Client: The target is an Hpt domain-containing protein from Sinomicrobium: MPYSLEKLEELSDGDRDFITSVVSVFVEETPADMKELEQAVQTGDFDAIYRHAHKIKPNVDLLGMEETTSLIRVLETKAKEHTDISGIKGMYAEVKEQIREVITELKTDFAL

The starting binder is an antibody Fv, numbered sequentially along each chain: VH: QITLKESGPTLVKPTQTLTLTCTVSGFSLTRYAVHWIRQPPGKALEWLGVIATLDNKNYNAAFMSRLTITKDNSKNQVVLTMNNMDPVDTATYYCAREDRGSLAFLYWGQGTLVTVSS VL: DIQMTQSPSSLSASVGDRVTITCKASQDIDDELAWYQQKPGKAPKLLIYDASKRATGVPDRFSGSGYGTDFTFTISSLQPEDIATYFCQQTFSYPYTFGQGTKLEIK

Backbone model:
């Protein structure tokens, strides 16, 4: 499974309406956050890369996306240090693919 | 072999409740969402709603007040209930399976024409 | 709701012709657009998904392109069996909405 509800279930004591609302916000808002991050990566704006990666990271983590979270942490650190734009671009491409997959799965699973 | 088949009445009087059953084979309702879509004669398709793998539902707001979709995973059945039928609801009703990759509809039932008439 | 507007509403062409149908969304839907073929009395058949990807078993004369709001469906060389109504569908958000269709006829 490209995502896990385990953290959300613990946080909400299994409240299905709460879980659905959190997932709905992720599906609705994360594509726009990813477009902002993409623009920052394309222009090499390290401060913007950091800000957008930092915003996305907790949401991805909450959905149990372990590999994606790890990639975002490294990407965030490189951006904070203003280093390795080529590595940032590569990691961004992986993050984008993984988030697209998860959003498609969430839409199917939650009727969103 | 993946199949969907709609069954139920083909003639309904105004104000009556329509109940249609989609019977599926070759896949699990725990893995794939099933949608209901209708097509009035000579007109565009209209999406009615979906019941998802986690039993979440989403209905087109235009029909939401009179539409219910339920399922029974063990019977491989998805049921559409639509109250207070009107002649404008005359249409071919389809159930269709959402593709997990594209969210498009690769597999459709054959459709059933429901006529609403006095 | 996202409105899907197709053009033209009907089209007449000869076997071997290149046929182009367009679909315009009332808002940005990225690449989340499908194209279907529907013959009289039959359920729709998926041809293209994600704007440009061919569904399994669909001949390569069928193609799609576009991103954002403007989408194009093309039959590169029309065959007699391609007589049908073609329509687009956005898969971006509920309610899913469909174009009104383009009826394709052979001269």
């Amino acid at each position: 499974m490209p995502y896990s509800l385990e953290k959300l279930e613990e946080l909400s004591d299994g409240d299905r309406d709460f879980i659905t609302s959190v997932v709905s916000v992720f599906v609705e808002e994360t594509p726009a956050d990813m477009k902002e991050l993409e623009q920052a990566v394309q222009t090499g704006d390290f401060d913007a890369i950091y800000r957008h990666a930092h915003k996305i990271k907790p949401n991805v983590d909450l959905l149990g996306m372990e590999e994606t979270t790890s990639l975002i942490r490294v990407l965030e650190t490189k951006a904070k240090e203003h280093t390795d734009i080529s590595g940032i671009k590569g990691m961004y491409a992986e993050v984008k693919e993984q988030i697209r997959e998860v959003i498609t799965e969430l839409k199917t699973d939650f009727a969103l | 072999q993946i199949t969907l088949k709609e069954s139920g009445p083909t003639l309904v009087k105004p104000t009556q409740t329509l109940t249609l059953t989609c019977t599926v084979s070759g896949f699990s309702l725990t893995r794939y969402a099933v949608h209901w879509i209708r097509q009035p004669p000579g007109k565009a398709l209209e999406w009615l709603g979906v019941i998802a793998t986690l039993d979440n539902k989403n209905y087109n707001a235009a029909f939401m007040s009179r539409l219910t979709i339920t399922k029974d995973n063990s019977k491989n059945q998805v049921v559409l209930t639509m109250n207070n039928m009107d002649p404008v609801d005359t249409a071919t009703y389809y159930c269709a399976r959402e593709d997990r990759g594209s969210l498009a509809f690769l597999y459709w039932g054959q459709g059933t024409l429901v006529t609403v008439s006095s | 709701d996202i409105q899907m507007t197709q053009s033209p509403s009907s089209l007449s062409a000869s076997v071997g012709d290149r046929v182009t149908i367009t679909c315009k969304a009332s808002q940005d839907i990225d690449d989340e657009l499908a194209w279907y073929q529907q013959k009289p009395g039959k359920a729709p058949k998926l041809l293209i998904y994600d704007a440009s990807k061919r569904a399994t078993g669909v001949p390569d004369r069928f193609s799609g392109s576009g991103y954002g709001t403007d989408f194009t469906f093309t039959i590169s060389s029309l065959q007699p069996e391609d007589i049908a109504t073609y329509f687009c569908q956005q898969t971006f958000s509920y309610p899913y909405t469909f174009g009104q269709g383009t009826k394709l006829e052979i001269k």

Where does it sit?

Consultant: Mostly on the target's last helix and the tail after it. CDR-H2 covers target D109, F110 and A111, while in CDR-H3, VH R100 pairs with target E105 and D109. Acidic VL residues meet target K35, R100 and K107, and CDR-L3 reaches target A111 and L112. All structures and outcomes here are computed predictions, with no measurement behind them.

Binder residues carry a VH or VL label, and the rest are the target's. Each candidate is built on and compared with the reference, the best design so far.

Client: Is it true that VH E98L would impair recognition?

Consultant: True, predicted recognition is far worse. This CDR-H3 glutamate only grazes target T108, and the leucine candidate has no reliable pose. So slight a contact doesn't explain the loss; perhaps the glutamate supports the loop's shape.

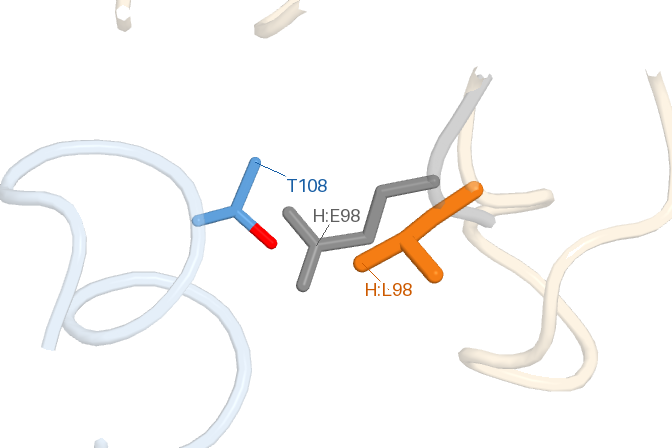
VH E98L, laid onto the earlier pose near target T108, with the old side chain gray, the new one orange and the target blue. The close-ups each come from a single predicted structure, whose polar contacts are dashed; a bond that most other predictions lack is treated as absent in the text.

Client: Does VH V50T/R100H leave binding better or worse?

Consultant: Far worse, as modelled. VH V50 in CDR-H2 brushes target A111, while VH R100 forms salt bridges with E105 and D109 and rests against T108. No dependable pose emerges. Histidine, shorter and mostly neutral, probably suits those acids poorly, but neither mutation is isolated.

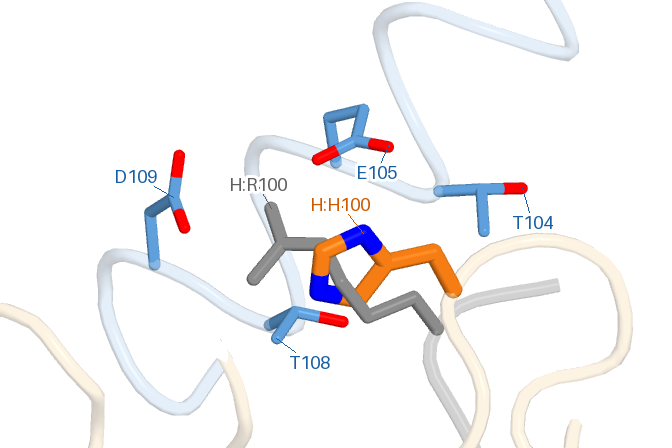
VH R100H with target T104, E105, T108 and D109.

Client: Is VH R100A/G101S harmful or helpful?

Consultant: Very harmful, the prediction says. Alanine cannot make the arginine's salt bridges, and serine may restrict the loop where VH G101 skims target T104. Both explanations are inferences, since the candidate cannot be placed with confidence.

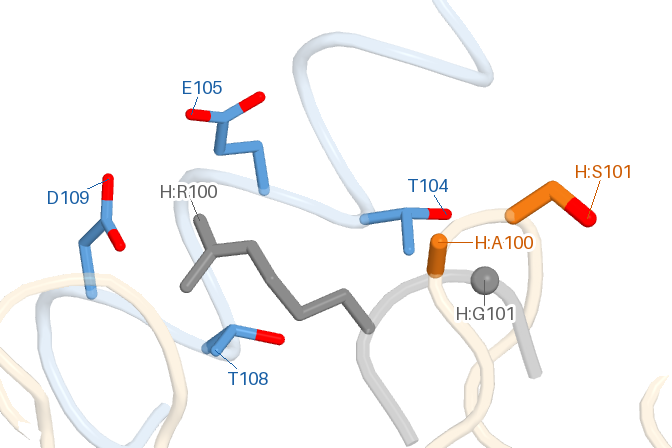
VH R100A/G101S with target T104, E105, T108 and D109.

Client: Is VH A52G predicted to be the better binder?

Consultant: Yes, predicted better, and it becomes the reference. The CDR-H2 alanine lies against target D109, F110 and A111, whereas glycine only brushes T108, D109 and A111. However, neighbouring VH T53 gains a backbone-to-backbone hydrogen bond with T108. Losing the methyl group may let the loop settle against the end of the helix.

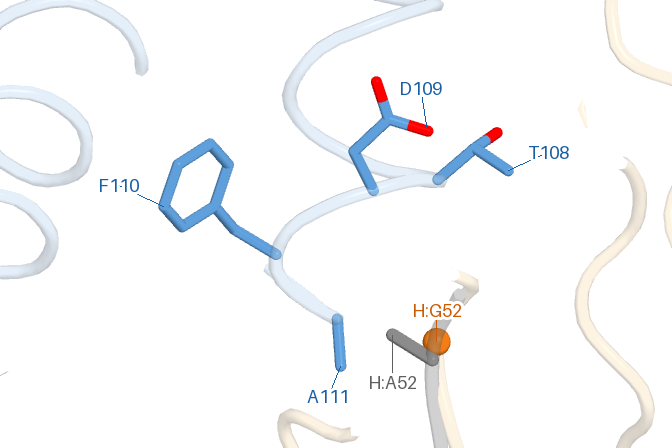
VH A52G with target T108, D109, F110 and A111.

Client: Does VH K57T bind more tightly than that reference?

Consultant: No, computed binding is essentially unchanged, so the reference stays. Lysine and threonine alike hardly reach target A111, suggesting that the interface makes little use of this CDR-H2 side chain or its charge.

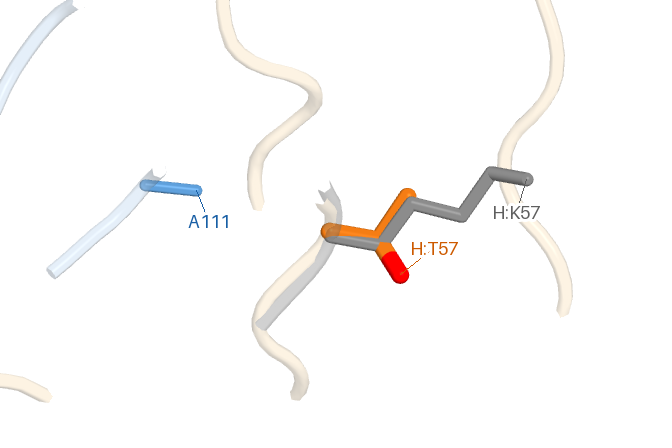
VH K57T with target A111.

Client: Would VL F92L impair recognition?

Consultant: No, predicted recognition holds steady, and the mutation isn't kept. This CDR-L3 position hydrogen-bonds to target K107 through its backbone, which leucine supplies just as phenylalanine does. The ring seems dispensable.

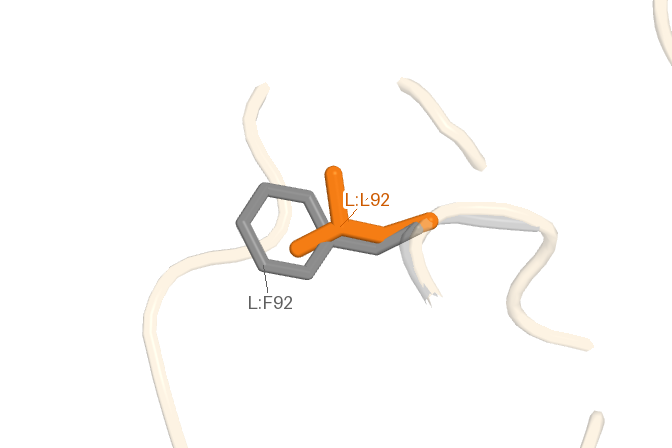
VL F92L, with no target residue near enough to draw.

Client: Tell me whether VH T53V/L103G binds better or worse.

Consultant: Worse, by prediction. Valine lacks the hydroxyl that VH T53 offers target D109. It leans on D109 and F110 instead, and its backbone bond moves from T108 to D109. In CDR-H3, glycine gives up VH L103's packing against T104 and K107.

The pose shifts: VH L54 meets target I19, VH D55 pairs with R16 and VH E98 presses on T108, but VH L54 leaves D109 and VH N58 stops packing against A111. The new contacts apparently don't repay the old.

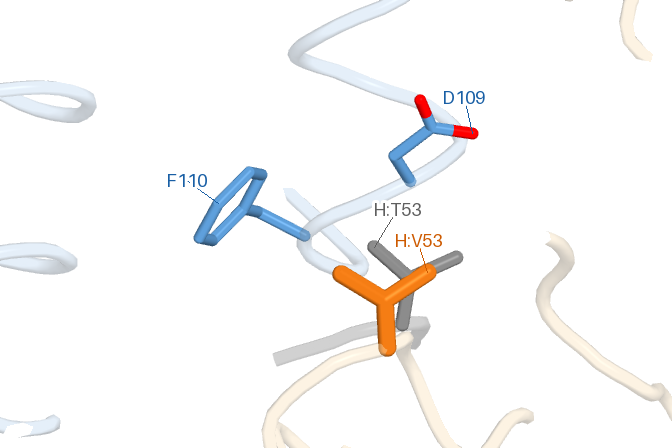
VH T53V with target D109 and F110, the old binder laid onto the new pose.

Client: Is VH K57T/L106D harmful or helpful?

Consultant: Helpful, according to the prediction, and both mutations join the reference. VH T57 still only grazes target A111, and VH position 106 in CDR-H3 has no lasting target contact before or after. Since VH K57T alone is neutral, the gain points to VH L106D or the combination. The contacts don't explain it.

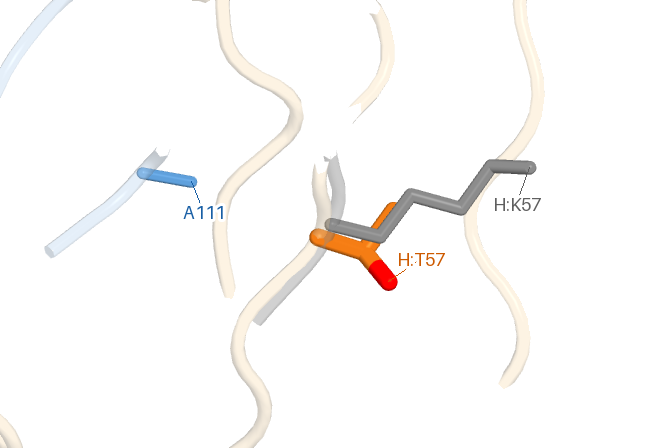
VH K57T with target A111.

Client: Is VH N58I/VL F92E predicted to be the better binder?

Consultant: No, predicted far worse. VH N58 in CDR-H2 sits against target A111 and hydrogen-bonds to its backbone, a bond isoleucine's side chain cannot make. VL E92 could in principle keep the backbone bond to K107, but there is no trustworthy pose, and the blame can't be divided.

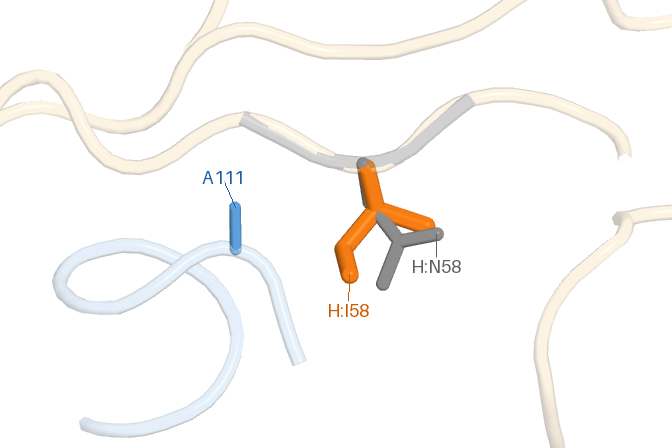
VH N58I with target A111.

Client: Does VH T53H/N56K bind more tightly than the reference?

Consultant: No, modelled binding is much weaker. Histidine still hydrogen-bonds to target D109 but loses the backbone bond with T108, while lysine rests on F110 as asparagine does. Between them, VH L54 loses its backbone bonds to R16 and D109. Larger side chains may be pushing CDR-H2 out of alignment.

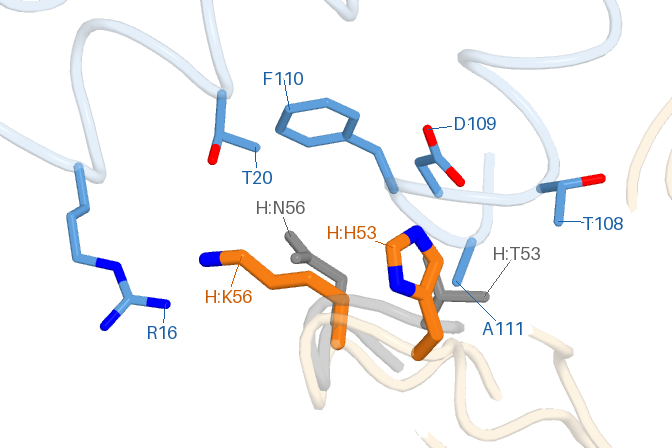
VH T53H/N56K with target R16, T20, T108, D109, F110 and A111.

Client: Suppose I say VH R100H/L103N would impair recognition. True?

Consultant: True, and the predicted loss is large. Histidine manages a hydrogen bond to target E105 in place of arginine's salt bridges with E105 and D109. Asparagine merely skims T104, K107 and T108, where leucine nestles against T104 and K107. CDR-H3 gives up charge pairing and nonpolar packing together, and either could account for the drop.

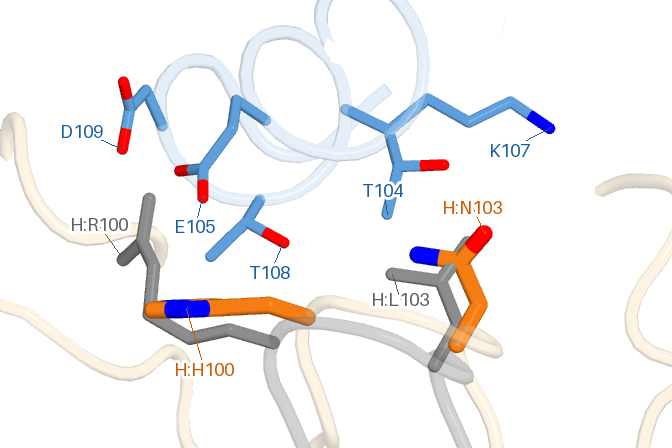
VH R100H/L103N with target T104, E105, K107, T108 and D109.

Client: Does VH N58Y leave binding better or worse?

Consultant: Far worse, as computed. Asparagine's packing and hydrogen bond at target A111 give way to a glancing touch, and VH R100 stops packing against T108. This single mutation suggests that the backbone of the target's tail needs a compact polar partner.

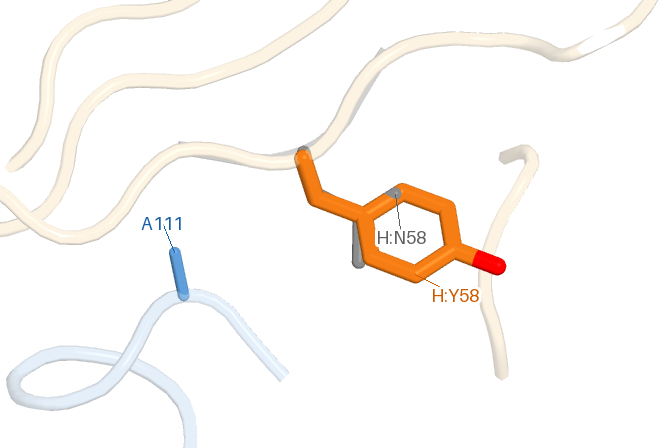
VH N58Y with target A111.

Client: Is VH T53Y/VL D30A harmful or helpful?

Consultant: Very harmful, by prediction. Tyrosine lies against target D109 without threonine's hydrogen bonds to T108 and D109, and VH L54 loses its backbone bond with D109 too. In CDR-L1, alanine drops the salt bridge with K35, though VL D28 takes one up.

VH N56 gains a bond to the backbone of F110 and VH L103 gains packing on T108, apparently too little to compensate. A bulky ring disturbing CDR-H2 seems the likelier cause, but this pair doesn't isolate it.

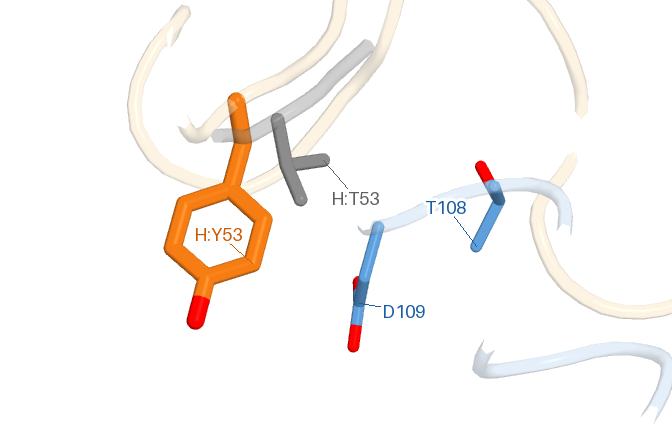
VH T53Y with target T108 and D109.

Client: Is VL E32Q/Y94W predicted to be the better binder?

Consultant: No, predicted far worse. Uncharged glutamine in CDR-L1 loses the salt bridge with target K107. Tryptophan in CDR-L3 keeps tyrosine's packing on A111 and L112 and adds hydrogen bonds to their backbone, while VH R100 no longer rests on T108. The lost charge or the larger ring could be responsible; extra hydrogen bonds are no guarantee of a gain.

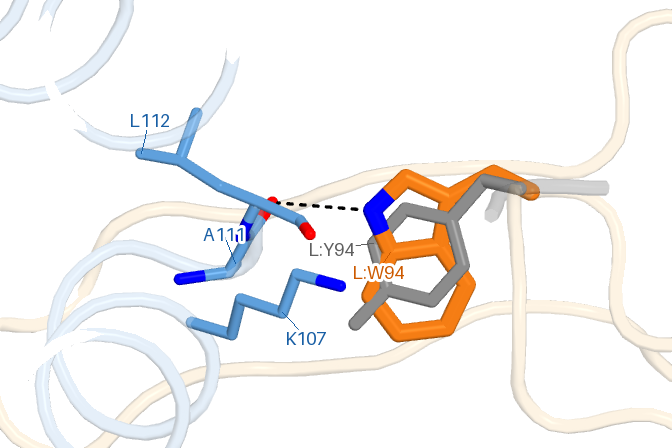
VL Y94W with target K107, A111 and L112.

Client: Does VL D30N bind more tightly than the reference?

Consultant: No, predicted binding is about the same, and the reference keeps its aspartate. The salt bridge with target K35 disappears and asparagine finds no lasting contact, so that bridge appears to contribute little. This also strengthens the suspicion that tyrosine causes the loss in VH T53Y/VL D30A.

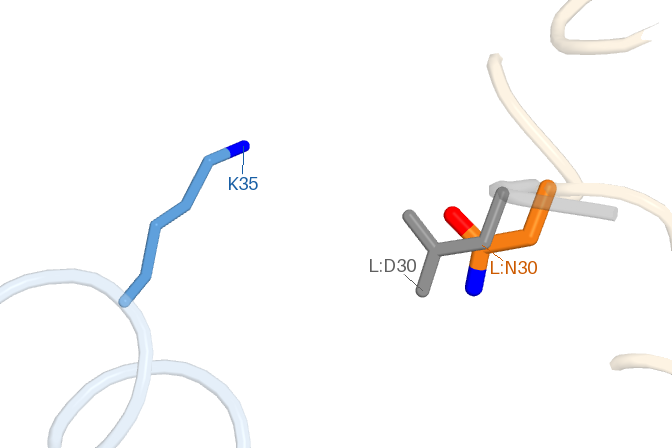
VL D30N with target K35.

Client: Is it true that VH N56Y/R100I would impair recognition?

Consultant: True, modelled recognition falls sharply. Tyrosine keeps the contact with target F110, leans on R16 and hydrogen-bonds to R16 and T20. Isoleucine, though, only grazes T104, leaving E105 and D109 without their arginine. The lost salt bridges probably outweigh anything the tyrosine adds.

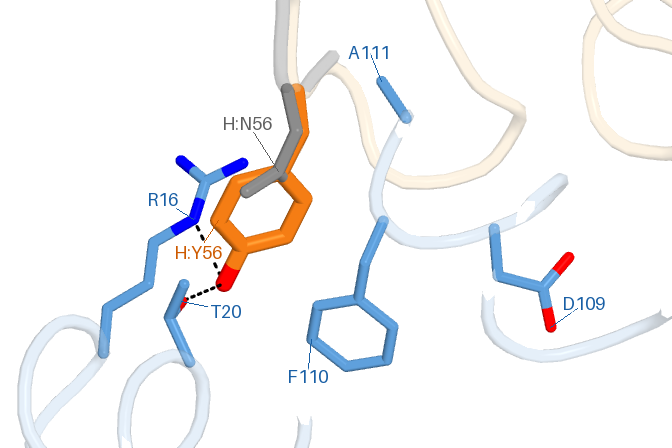
VH N56Y with target R16, T20, D109, F110 and A111.

Client: Tell me whether VL Y94L binds better or worse.

Consultant: Better, the prediction says, and it becomes the reference. Tyrosine covers target A111 and L112, whereas leucine packs against L112 alone. Elsewhere, VL D28 gains a salt bridge with K35 and VL E32 loses its bridge with K107. A smaller nonpolar side chain may fit the end of the tail more comfortably, though these mixed changes don't fully explain the gain.

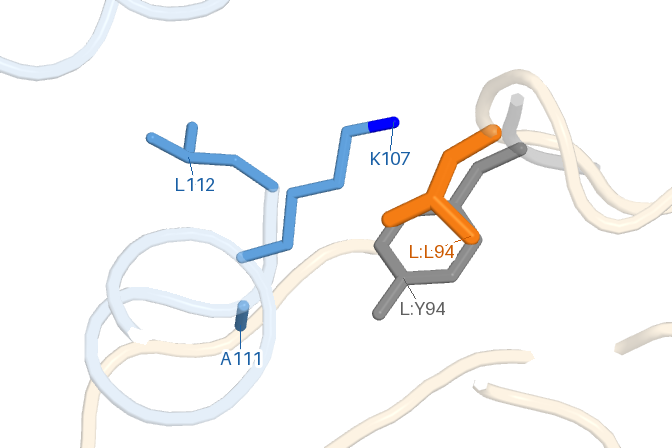
VL Y94L with target K107, A111 and L112.

Client: Is VH N58W/R100S harmful or helpful?

Consultant: Very harmful, as predicted, with no reliable pose. Tryptophan is probably too bulky to reproduce asparagine's bond to the backbone of target A111, and serine has neither the reach nor the charge to bridge E105 and D109. Either mutation might be enough.

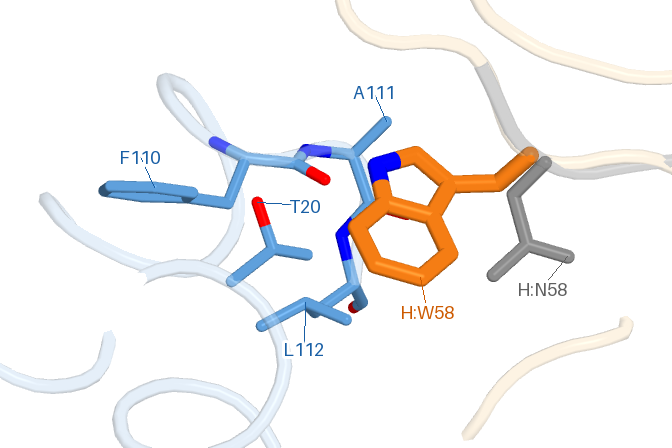
VH N58W, laid onto the earlier pose, with target T20, F110, A111 and L112.

Client: Which design is best overall?

Consultant: The one carrying VH A52G/K57T/L106D and VL Y94L: VH: QITLKESGPTLVKPTQTLTLTCTVSGFSLTRYAVHWIRQPPGKALEWLGVIGTLDNTNYNAAFMSRLTITKDNSKNQVVLTMNNMDPVDTATYYCAREDRGSLAFDYWGQGTLVTVSS VL: DIQMTQSPSSLSASVGDRVTITCKASQDIDDELAWYQQKPGKAPKLLIYDASKRATGVPDRFSGSGYGTDFTFTISSLQPEDIATYFCQQTFSLPYTFGQGTKLEIK

It is predicted to bind far better than the start, and its interface is modelled with confidence.

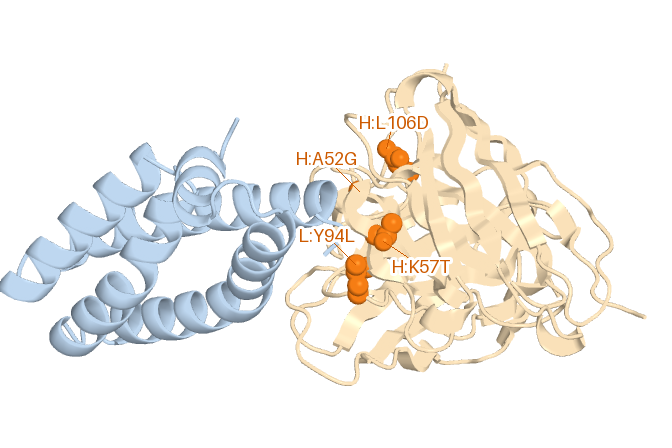
The whole final complex, with the target pale blue, the binder pale orange and the side chains that differ from the start as orange spheres.

Client: What does this target want from a binder?

Consultant: The predictions favor a close fit to the last helix and its tail. In CDR-H3, that means the long, positive VH R100 for target E105 and D109, the nonpolar VH L103 against T104 and K107, and VH E98, which hydrogen-bonds to T108 in the final design. Every candidate replacing VH R100 or VH L103 fares worse, though each carries a second mutation.

In CDR-H2, they favor glycine at VH 52 and the small hydroxyl-bearing VH T53, with the backbone of VH T53 and VH L54 bonded to target T108 and D109. The compact amide of VH N58 holds the backbone of A111, and in CDR-L3, leucine at VL 94 suits L112. VH T57 and VH D106 are favored as a pair, for reasons the contacts don't show.

There seems to be latitude at VL 30 and VL 92, where asparagine and leucine respectively change little. The predictions argue against bulky rings at VH 53 or VH 58, leucine at VH 98, and trading the arginine's salt bridges or CDR-H2's backbone bonds for new contacts at the edge of the site.